Reshaping a minibinder against a MarR regulator

The starting design is a 90-residue, three-helix minibinder set against a MarR family transcriptional regulator from Caulobacterales.

Target: MHDHALPLSSYLSYLLYQTEQHRRAMAADLLAKHGLSFAKWVAMISLRRFGDLSMTRLAKLSATDRTTLTRSIDGLIADGLVAREASARDRRIVVIRLTDAGRTLLDRIRGEIRPLNQEVCAQLTTEEQATMTLYLQKMLGGLIVEPEWKQDVIAFSAPAPPETA

Starting binder: SLLDDWFNNNPHLLREFIRQADAFIPALEEQLERLRAQGGSAAESAREVEEIISRLKTALEELKAEGDDPDAARAALAAYLEAQQDYFEM

In silico complex, binder last:
């Protein structure tokens, strides 16, 4: 008899997919009332969180494929919610920037999205939510190879040395 | 402490959570400095991240404190998670 562990990853992957699809559907209904697709929302939140980003960095940080992201950004520019600009550091690089109108829209949505996220987690105790967070961060930490992307995507960095924090 | 009672069946979970928090806060401090360096439209994001960092630090200090009140420990954990969630909902 071999000691091969049963691969639990297939059922876990199924549950991750189902959970995210249901959460995304709830968010999409709310976002549609504000004229946003889910992809547009994720791009705007990424720009608010990280500041101005190239398309390459935005695609990575928003976990959005380049084709979908390009269409979303074009639509957001048309609506005056983001803008393309040449980077001040290297004018050959185009960055995407969140406009003041984009920030105002995000502010209106923020209060509505919080209760939705609370509902998704409503069956979990505070301890269970903390534990889930630890497990998801651990999984993502193993999937993201580049240290800079790991830091940006899951906000994970080595602590400062003692006495210099 | 009351935190130890809360995680008694899984004592390593508290250590893992604190390790994650000790890594999360410095990562946000680095992000804050990048936002400040951009200036302009990113200044509002910088102010929001700074406020979130302050809430995380306060909650983490309360969570780490030795206390005999399980409600206080649970409240500190919830406050940390709420501030962390607010960062991802900015």
């Amino acid at each position: 008899m071999h000691d091969h562990a049963l691969p639990l990853s297939s059922y876990l992957s199924y549950l991750l997919y189902q959970t995210e699809q249901h959460r995304r559907a709830m968010a999409a209904d709310l976002l549609a009332k504000h004229g946003l697709s889910f992809a547009k929302w994720v791009a705007m939140i990424s720009l608010r969180r990280f500041g101005d980003l190239s398309m390459t960095r935005l695609a990575k940080l928003s976990a959005t494929d380049r084709t979908t992201l390009t269409r979303s950004i074009d639509g957001l520019i048309a609506d005056g919610l983001v803008a393309r600009e040449a980077s001040a550091r290297d004018r050959r690089i185009v960055v995407i920037r969140l406009t003041d109108a984009g920030r105002t829209l995000l502010d209106r949505i923020r209060g509505e999205i919080r209760p939705l996220n609370q509902e998704v987690c409503a069956q979990l105790t505070t301890e269970e939510q903390a534990t889930m967070t630890l497990y998801l961060q651990k999984m993502l930490g193993g999937l993201i190879v580049e240290p800079e992307w790991k830091q940006d995507v899951i906000a994970f960095s080595a602590p400062a040395p003692p006495e210099t924090a | 402490s009351l935190l130890d009672d809360w995680f008694n069946n899984n004592p390593h979970l508290l250590r893992e959570f604190i390790r994650q928090a000790d890594a999360f806060i410095p990562a946000l401090e680095e992000q804050l400095e990048r936002l400040r360096a951009q200036g302009g439209s990113a200044a509002e994001s910088a102010r929001e991240v700074e406020e979130i960092i302050s809430r995380l630090k306060t909650a983490l200090e309360e969570l780490k404190a030795e206390g005999d009140d399980p409600d206080a420990a649970r409240a500190a954990l919830a406050a940390y998670l709420e501030a962390q969630q607010d960062y991802f909902e900015m």

The binder's F17, L77 and L81 rest on a target helix around A130. Its second helix and tail meet the target's R48, R49, R103, R110 and R114, while its first helix runs past target F50 and D52.

All structures and binding effects here come from prediction, not laboratory tests. Each candidate carries one or two swaps and is compared with the baseline, the best design so far.

Should Y87F go into the affinity-maturation round?

Result: Yes, it is predicted to boost binding and becomes the baseline. Binder Y87 lies against target R49, with a backbone hydrogen bond to it. F87 keeps both contacts and adds the target's F50 and F156. Losing the hydroxyl probably helps the ring settle among these aromatic neighbors.

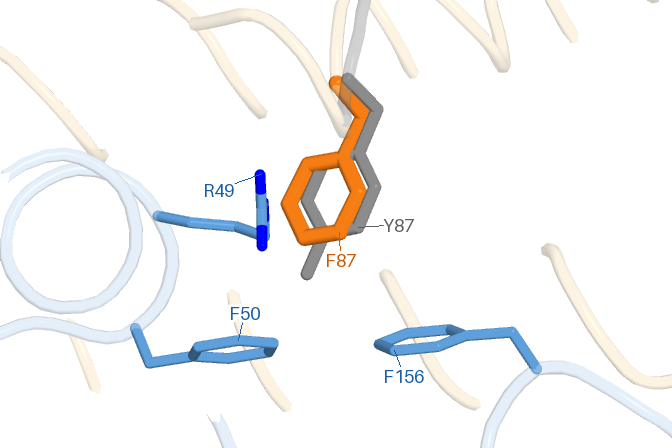
Y87F beside target R49, F50 and F156, with the old side chain gray, the new one orange and target residues blue. These views use one predicted model apiece and draw its polar contacts as dashes; only those that persist from model to model count as bonds in the text.

What would you expect from L77S?

Result: Expect far weaker binding. Binder L77 covers target T126, E127 and A130, and with serine there the model finds no reliable placement for the binder. A small polar side chain probably cannot replace that hydrophobic cover.

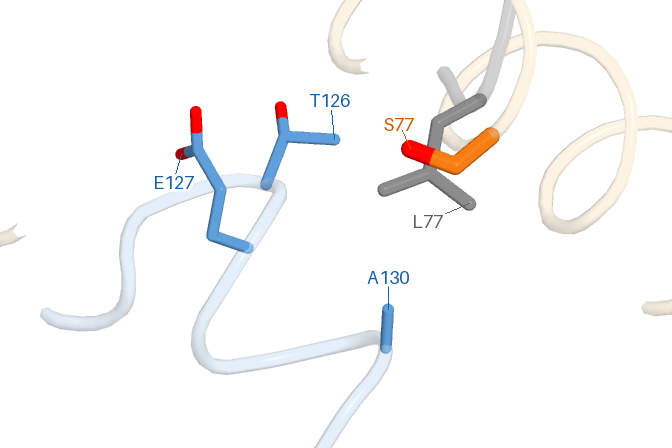
L77S with target T126, E127 and A130.

Should S45D/F87M be avoided?

Result: Yes, predicted binding drops sharply. Binder S45 hydrogen-bonds to target R103 and the backbone of R48, whereas D45 forms salt bridges with both arginines. Those look attractive, but the binder's E48 loses its own bridge to target R48, and M87 gives up target F50 and F156. Either swap could be responsible.

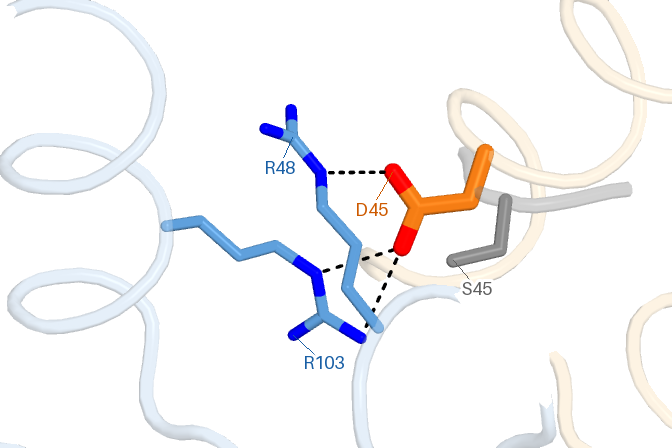
S45D with target R48 and R103.

Does E16Y/F24I belong in the next round?

Result: No, it badly undermines modelled binding. The new side chains keep the old partners, target L134 for Y16 and target F156 for I24. Elsewhere, binder F17 slips off target A130 and binder F87 off target F50, so the cost may lie in how the whole binder sits.

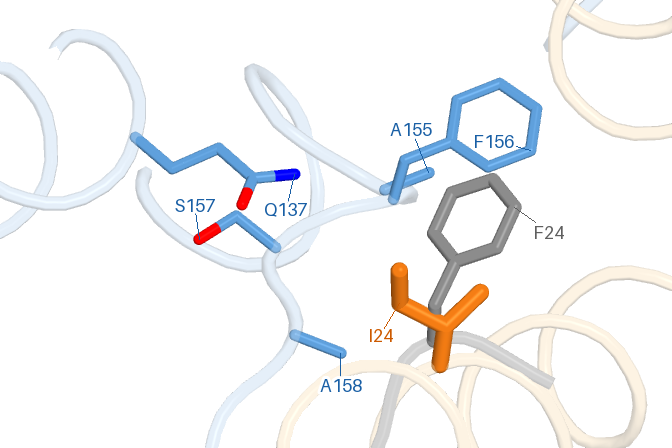
F24I with target Q137, A155, F156, S157 and A158.

What should happen with L77H/A78Y?

Result: Expect much weaker binding. Binder H77 only grazes target A130, where leucine covered three residues. Y78 leans on target T126 more than alanine did, but the binder's F17 and L81 both leave A130. The larger rings may disrupt a close hydrophobic fit.

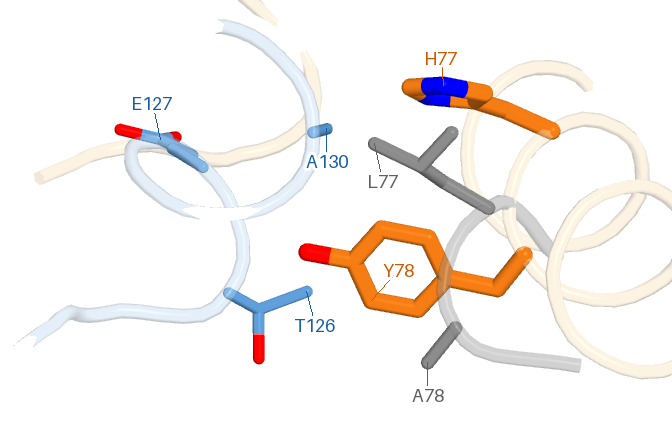
L77H/A78Y with target T126, E127 and A130.

Is Q31N/M90V a pair to avoid?

Result: No, predicted binding improves, and this is the new baseline. The shorter N31 stays against target F50 but moves its hydrogen bond from that residue's backbone to R49's. The binder's last residue relocates: M90 had backbone hydrogen bonds to target R48 and R110, while V90 makes them to target R23 and N117 and rests on target F38. Neither swap can take the credit alone.

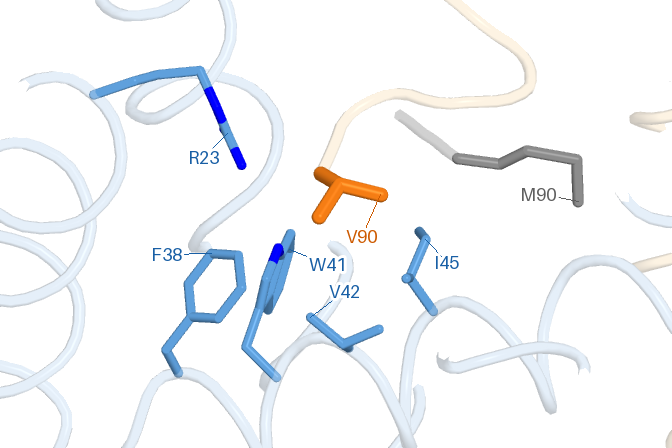
M90V, with the old binder laid onto the new pose, near target R23, F38, W41, V42 and I45.

Should L35G/Q85S go forward?

Result: No, modelled binding weakens. Binder L35 rests on target F50 and Q85 brushes target N117, but neither replacement keeps a steady contact. Binder N31 also loses its hydrogen bond to target R49. Glycine removes a hydrophobic side chain and tends to loosen helices, which may contribute.

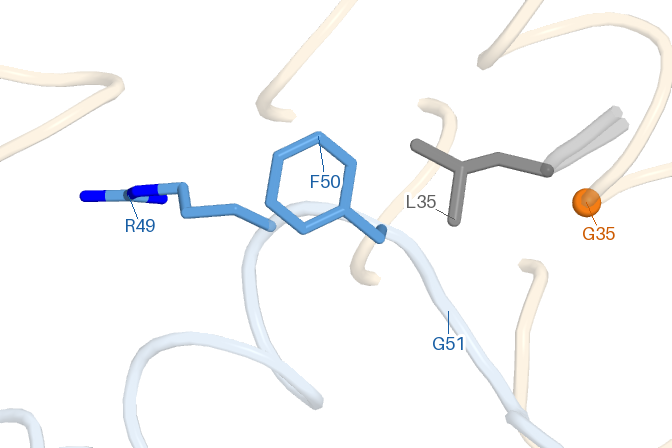
L35G with target R49, F50 and G51.

How would F17Y/S45W fare against the target?

Result: Expect a large loss of binding. Binder Y17 keeps target L134 but loses A130. W45 lies against target R48 and R49 and bonds to the backbone of R49, where serine bonded to that of R48. Binder E48 loses its salt bridge to target R49. Both the added hydroxyl and the bulky tryptophan are plausible culprits.

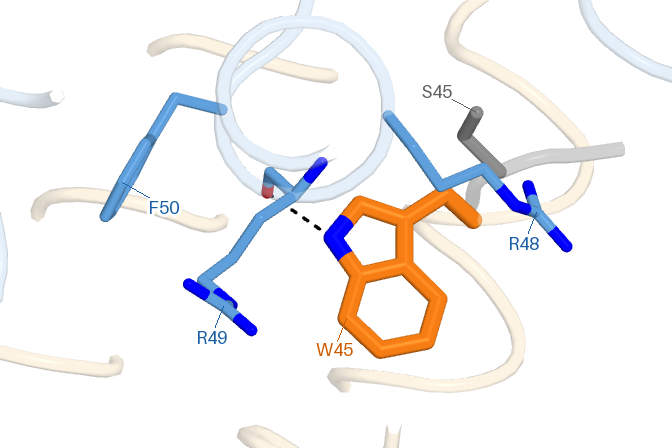
S45W with target R48, R49 and F50.

Should Q38N/Q85L be avoided?

Result: Yes, predicted binding falls steeply. Binder Q38 lies along target G51 and D52, hydrogen-bonding to the D52 backbone. N38, one carbon shorter, seems unable to reach and merely skims target R89. Position 85 stays marginal, exchanging a light touch on target N117 for one on Q118.

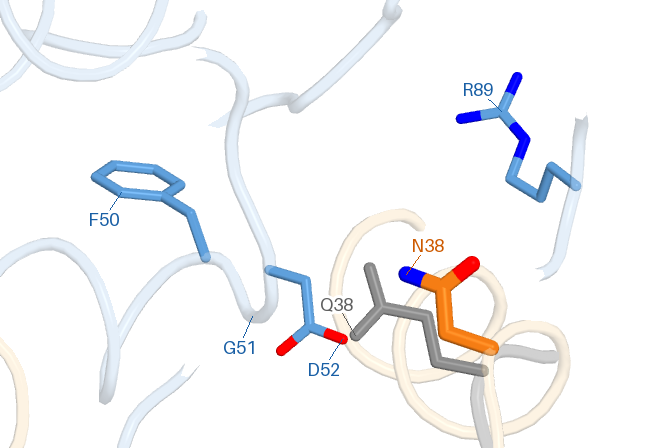
Q38N with target F50, G51, D52 and R89.

Is F17A worth taking into the next round?

Result: No, it severely weakens predicted binding. Binder F17 spans target A130 and L134, while alanine reaches only L134. Binder L77 also loses target T126 and E127, suggesting that the ring supports the neighboring contacts as well as making its own.

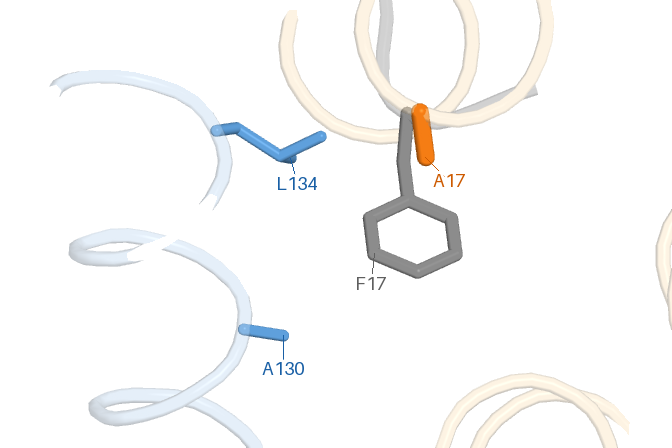
F17A with target A130 and L134.

What would you expect from L13I/R19Q?

Result: Expect roughly unchanged binding, so the baseline stays. Binder position 13 remains hydrophobic and shifts from target L134 to T131. Position 19 has no steady partner with either side chain. Binder E16 gains a salt bridge to target K138 as binder E48 loses one to target R110, perhaps an even trade.

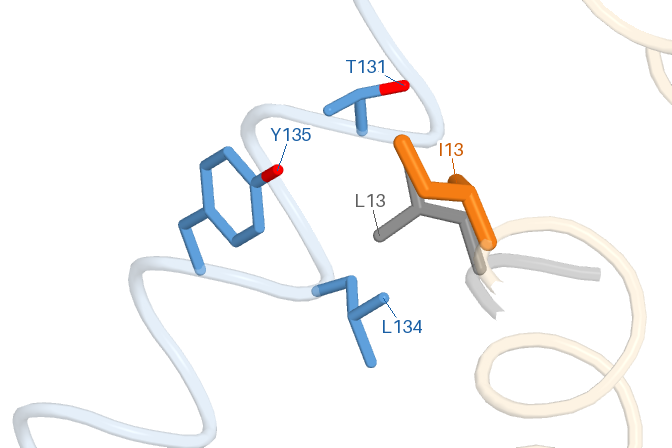
L13I with target T131, L134 and Y135.

Does A42N need avoiding?

Result: Not necessarily. It is neutral in the prediction and is not adopted here. Binder A42 has no lasting contact, while asparagine hydrogen-bonds to target D52 and R103. Such bonds may do little more than replace those made with water.

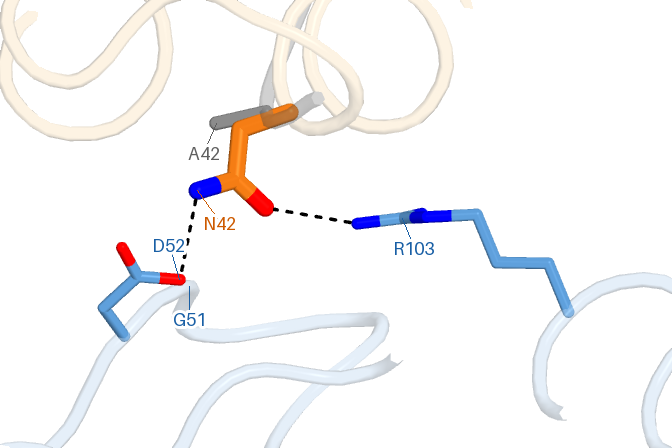
A42N with target G51, D52 and R103.

Should G67I go into the next round?

Result: It is optional, as modelled binding hardly moves, and the baseline keeps glycine. This binder loop position sits away from the target, and neither residue makes a steady contact.

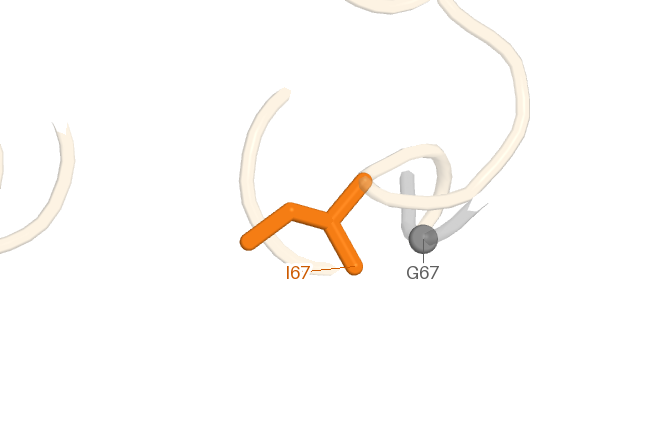
G67I, with no target residue near enough to draw.

What should A42N/V90M do to binding?

Result: Expect stronger binding, and this candidate becomes the baseline. Binder N42 hydrogen-bonds to target D52. The restored M90 leaves valine's site by target F38, lies against target R48 and regains backbone bonds to R48 and R110. Binder Q20 also picks up target S157 and A158. Since A42N alone was neutral, the gain probably comes from methionine or from the two together.

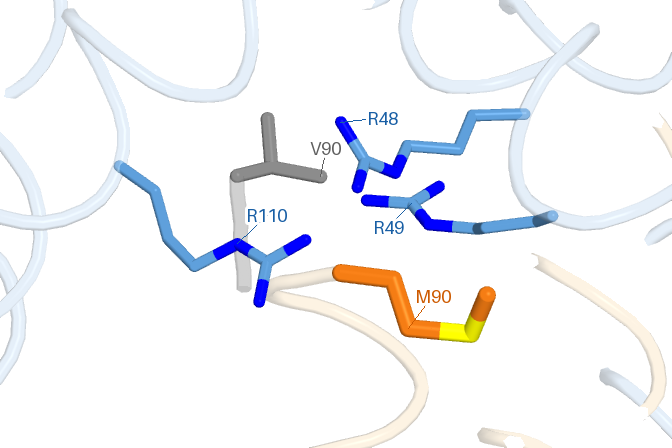
V90M, with the old binder laid onto the new pose, near target R48, R49 and R110.

Should E48R/F88V be avoided?

Result: Yes, predicted binding drops. The binder's E48 forms salt bridges with the target's R48 and R110. Arginine in its place gains a bridge to target D107 but faces those two positive charges. Binder V88 keeps the backbone bond to target R49 and loses the ring's packing against it. Both repulsion and lost packing could contribute.

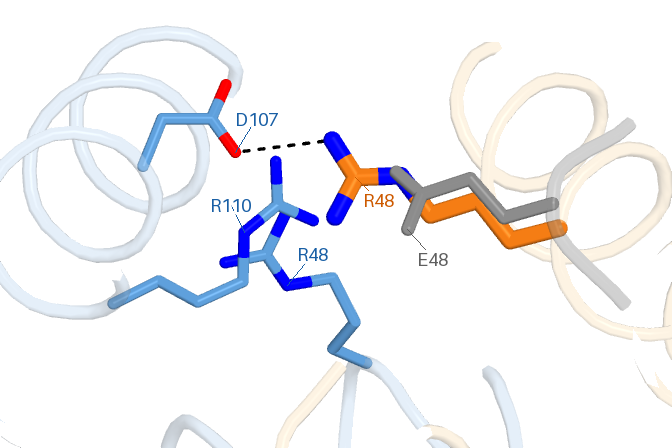
Binder swap E48R with target R48, D107 and R110.

Does L77F/D86Q belong in the next round?

Result: No, modelled binding is weaker. Binder F77 keeps target A130 but loses leucine's contacts with T126 and E127, and binder F17 comes off A130. Q86 loses aspartate's faint contact with target R114. Being hydrophobic may not be enough at position 77, though the paired swap leaves that uncertain.

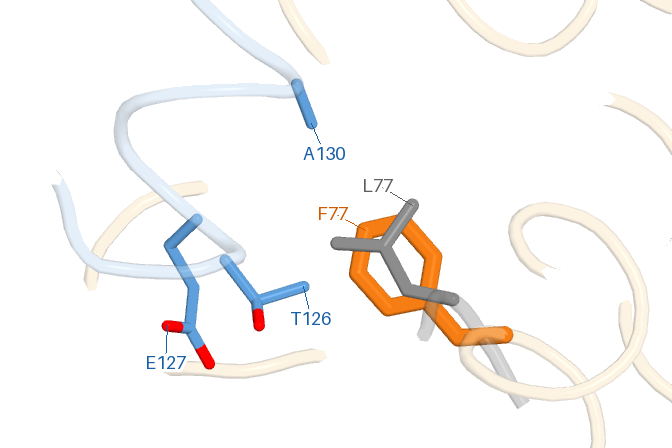
L77F with target T126, E127 and A130.

What would you expect from L35E/L81Y?

Result: Expect far weaker binding, with no trustworthy docked arrangement. Binder L35 lightly touched the target from R48 to G51, and L81 sat on target A130. A charge near target F50 or a large ring beside A130 could each be disruptive, but there are no new contacts to judge by.

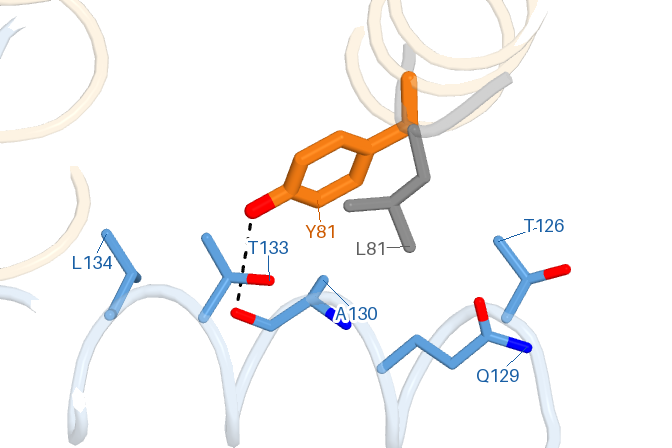
L81Y with target T126, Q129, A130, T133 and L134.

The best design carries Q31N/A42N/Y87F, with methionine back at position 90. It is predicted to bind far better than the start, and its modelled interface is confident.

Final binder: SLLDDWFNNNPHLLREFIRQADAFIPALEENLERLRAQGGSNAESAREVEEIISRLKTALEELKAEGDDPDAARAALAAYLEAQQDFFEM

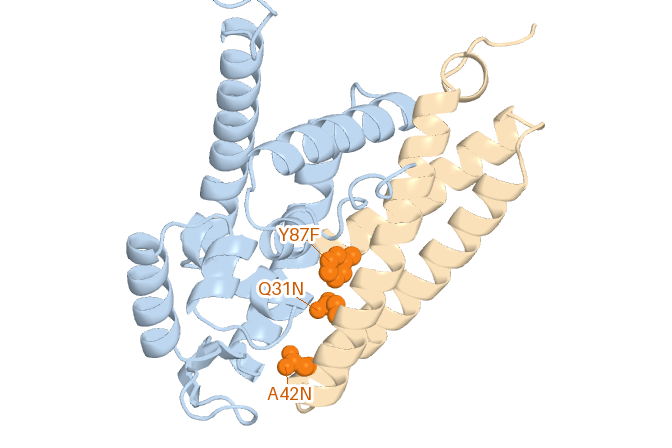
The final complex, with the target pale blue, the binder pale orange and side chains that differ from the start as orange spheres.

The predictions favor a close hydrophobic fit over the target's A130 and L134. Binder F17 and L77 have the clearest support, since shrinking either alone is very costly, and L81 completes that patch. Every candidate that puts a new ring at these positions also loses, though each carries a second swap. Near target R49, F50 and F156, the predictions prefer phenylalanine to tyrosine at binder position 87.

Around the target's arginines and the G51–D52 loop, the favored binder has short polar side chains at 31, 42 and 45, a longer glutamine at 38 and an acidic E48, with L35, F88 and M90 alongside. Most of that evidence comes from paired swaps, so it is less certain. The predictions argue against stripping away hydrophobic cover or placing positive charge opposite target R48 and R110, and a new hydrogen bond or salt bridge does not by itself promise a gain.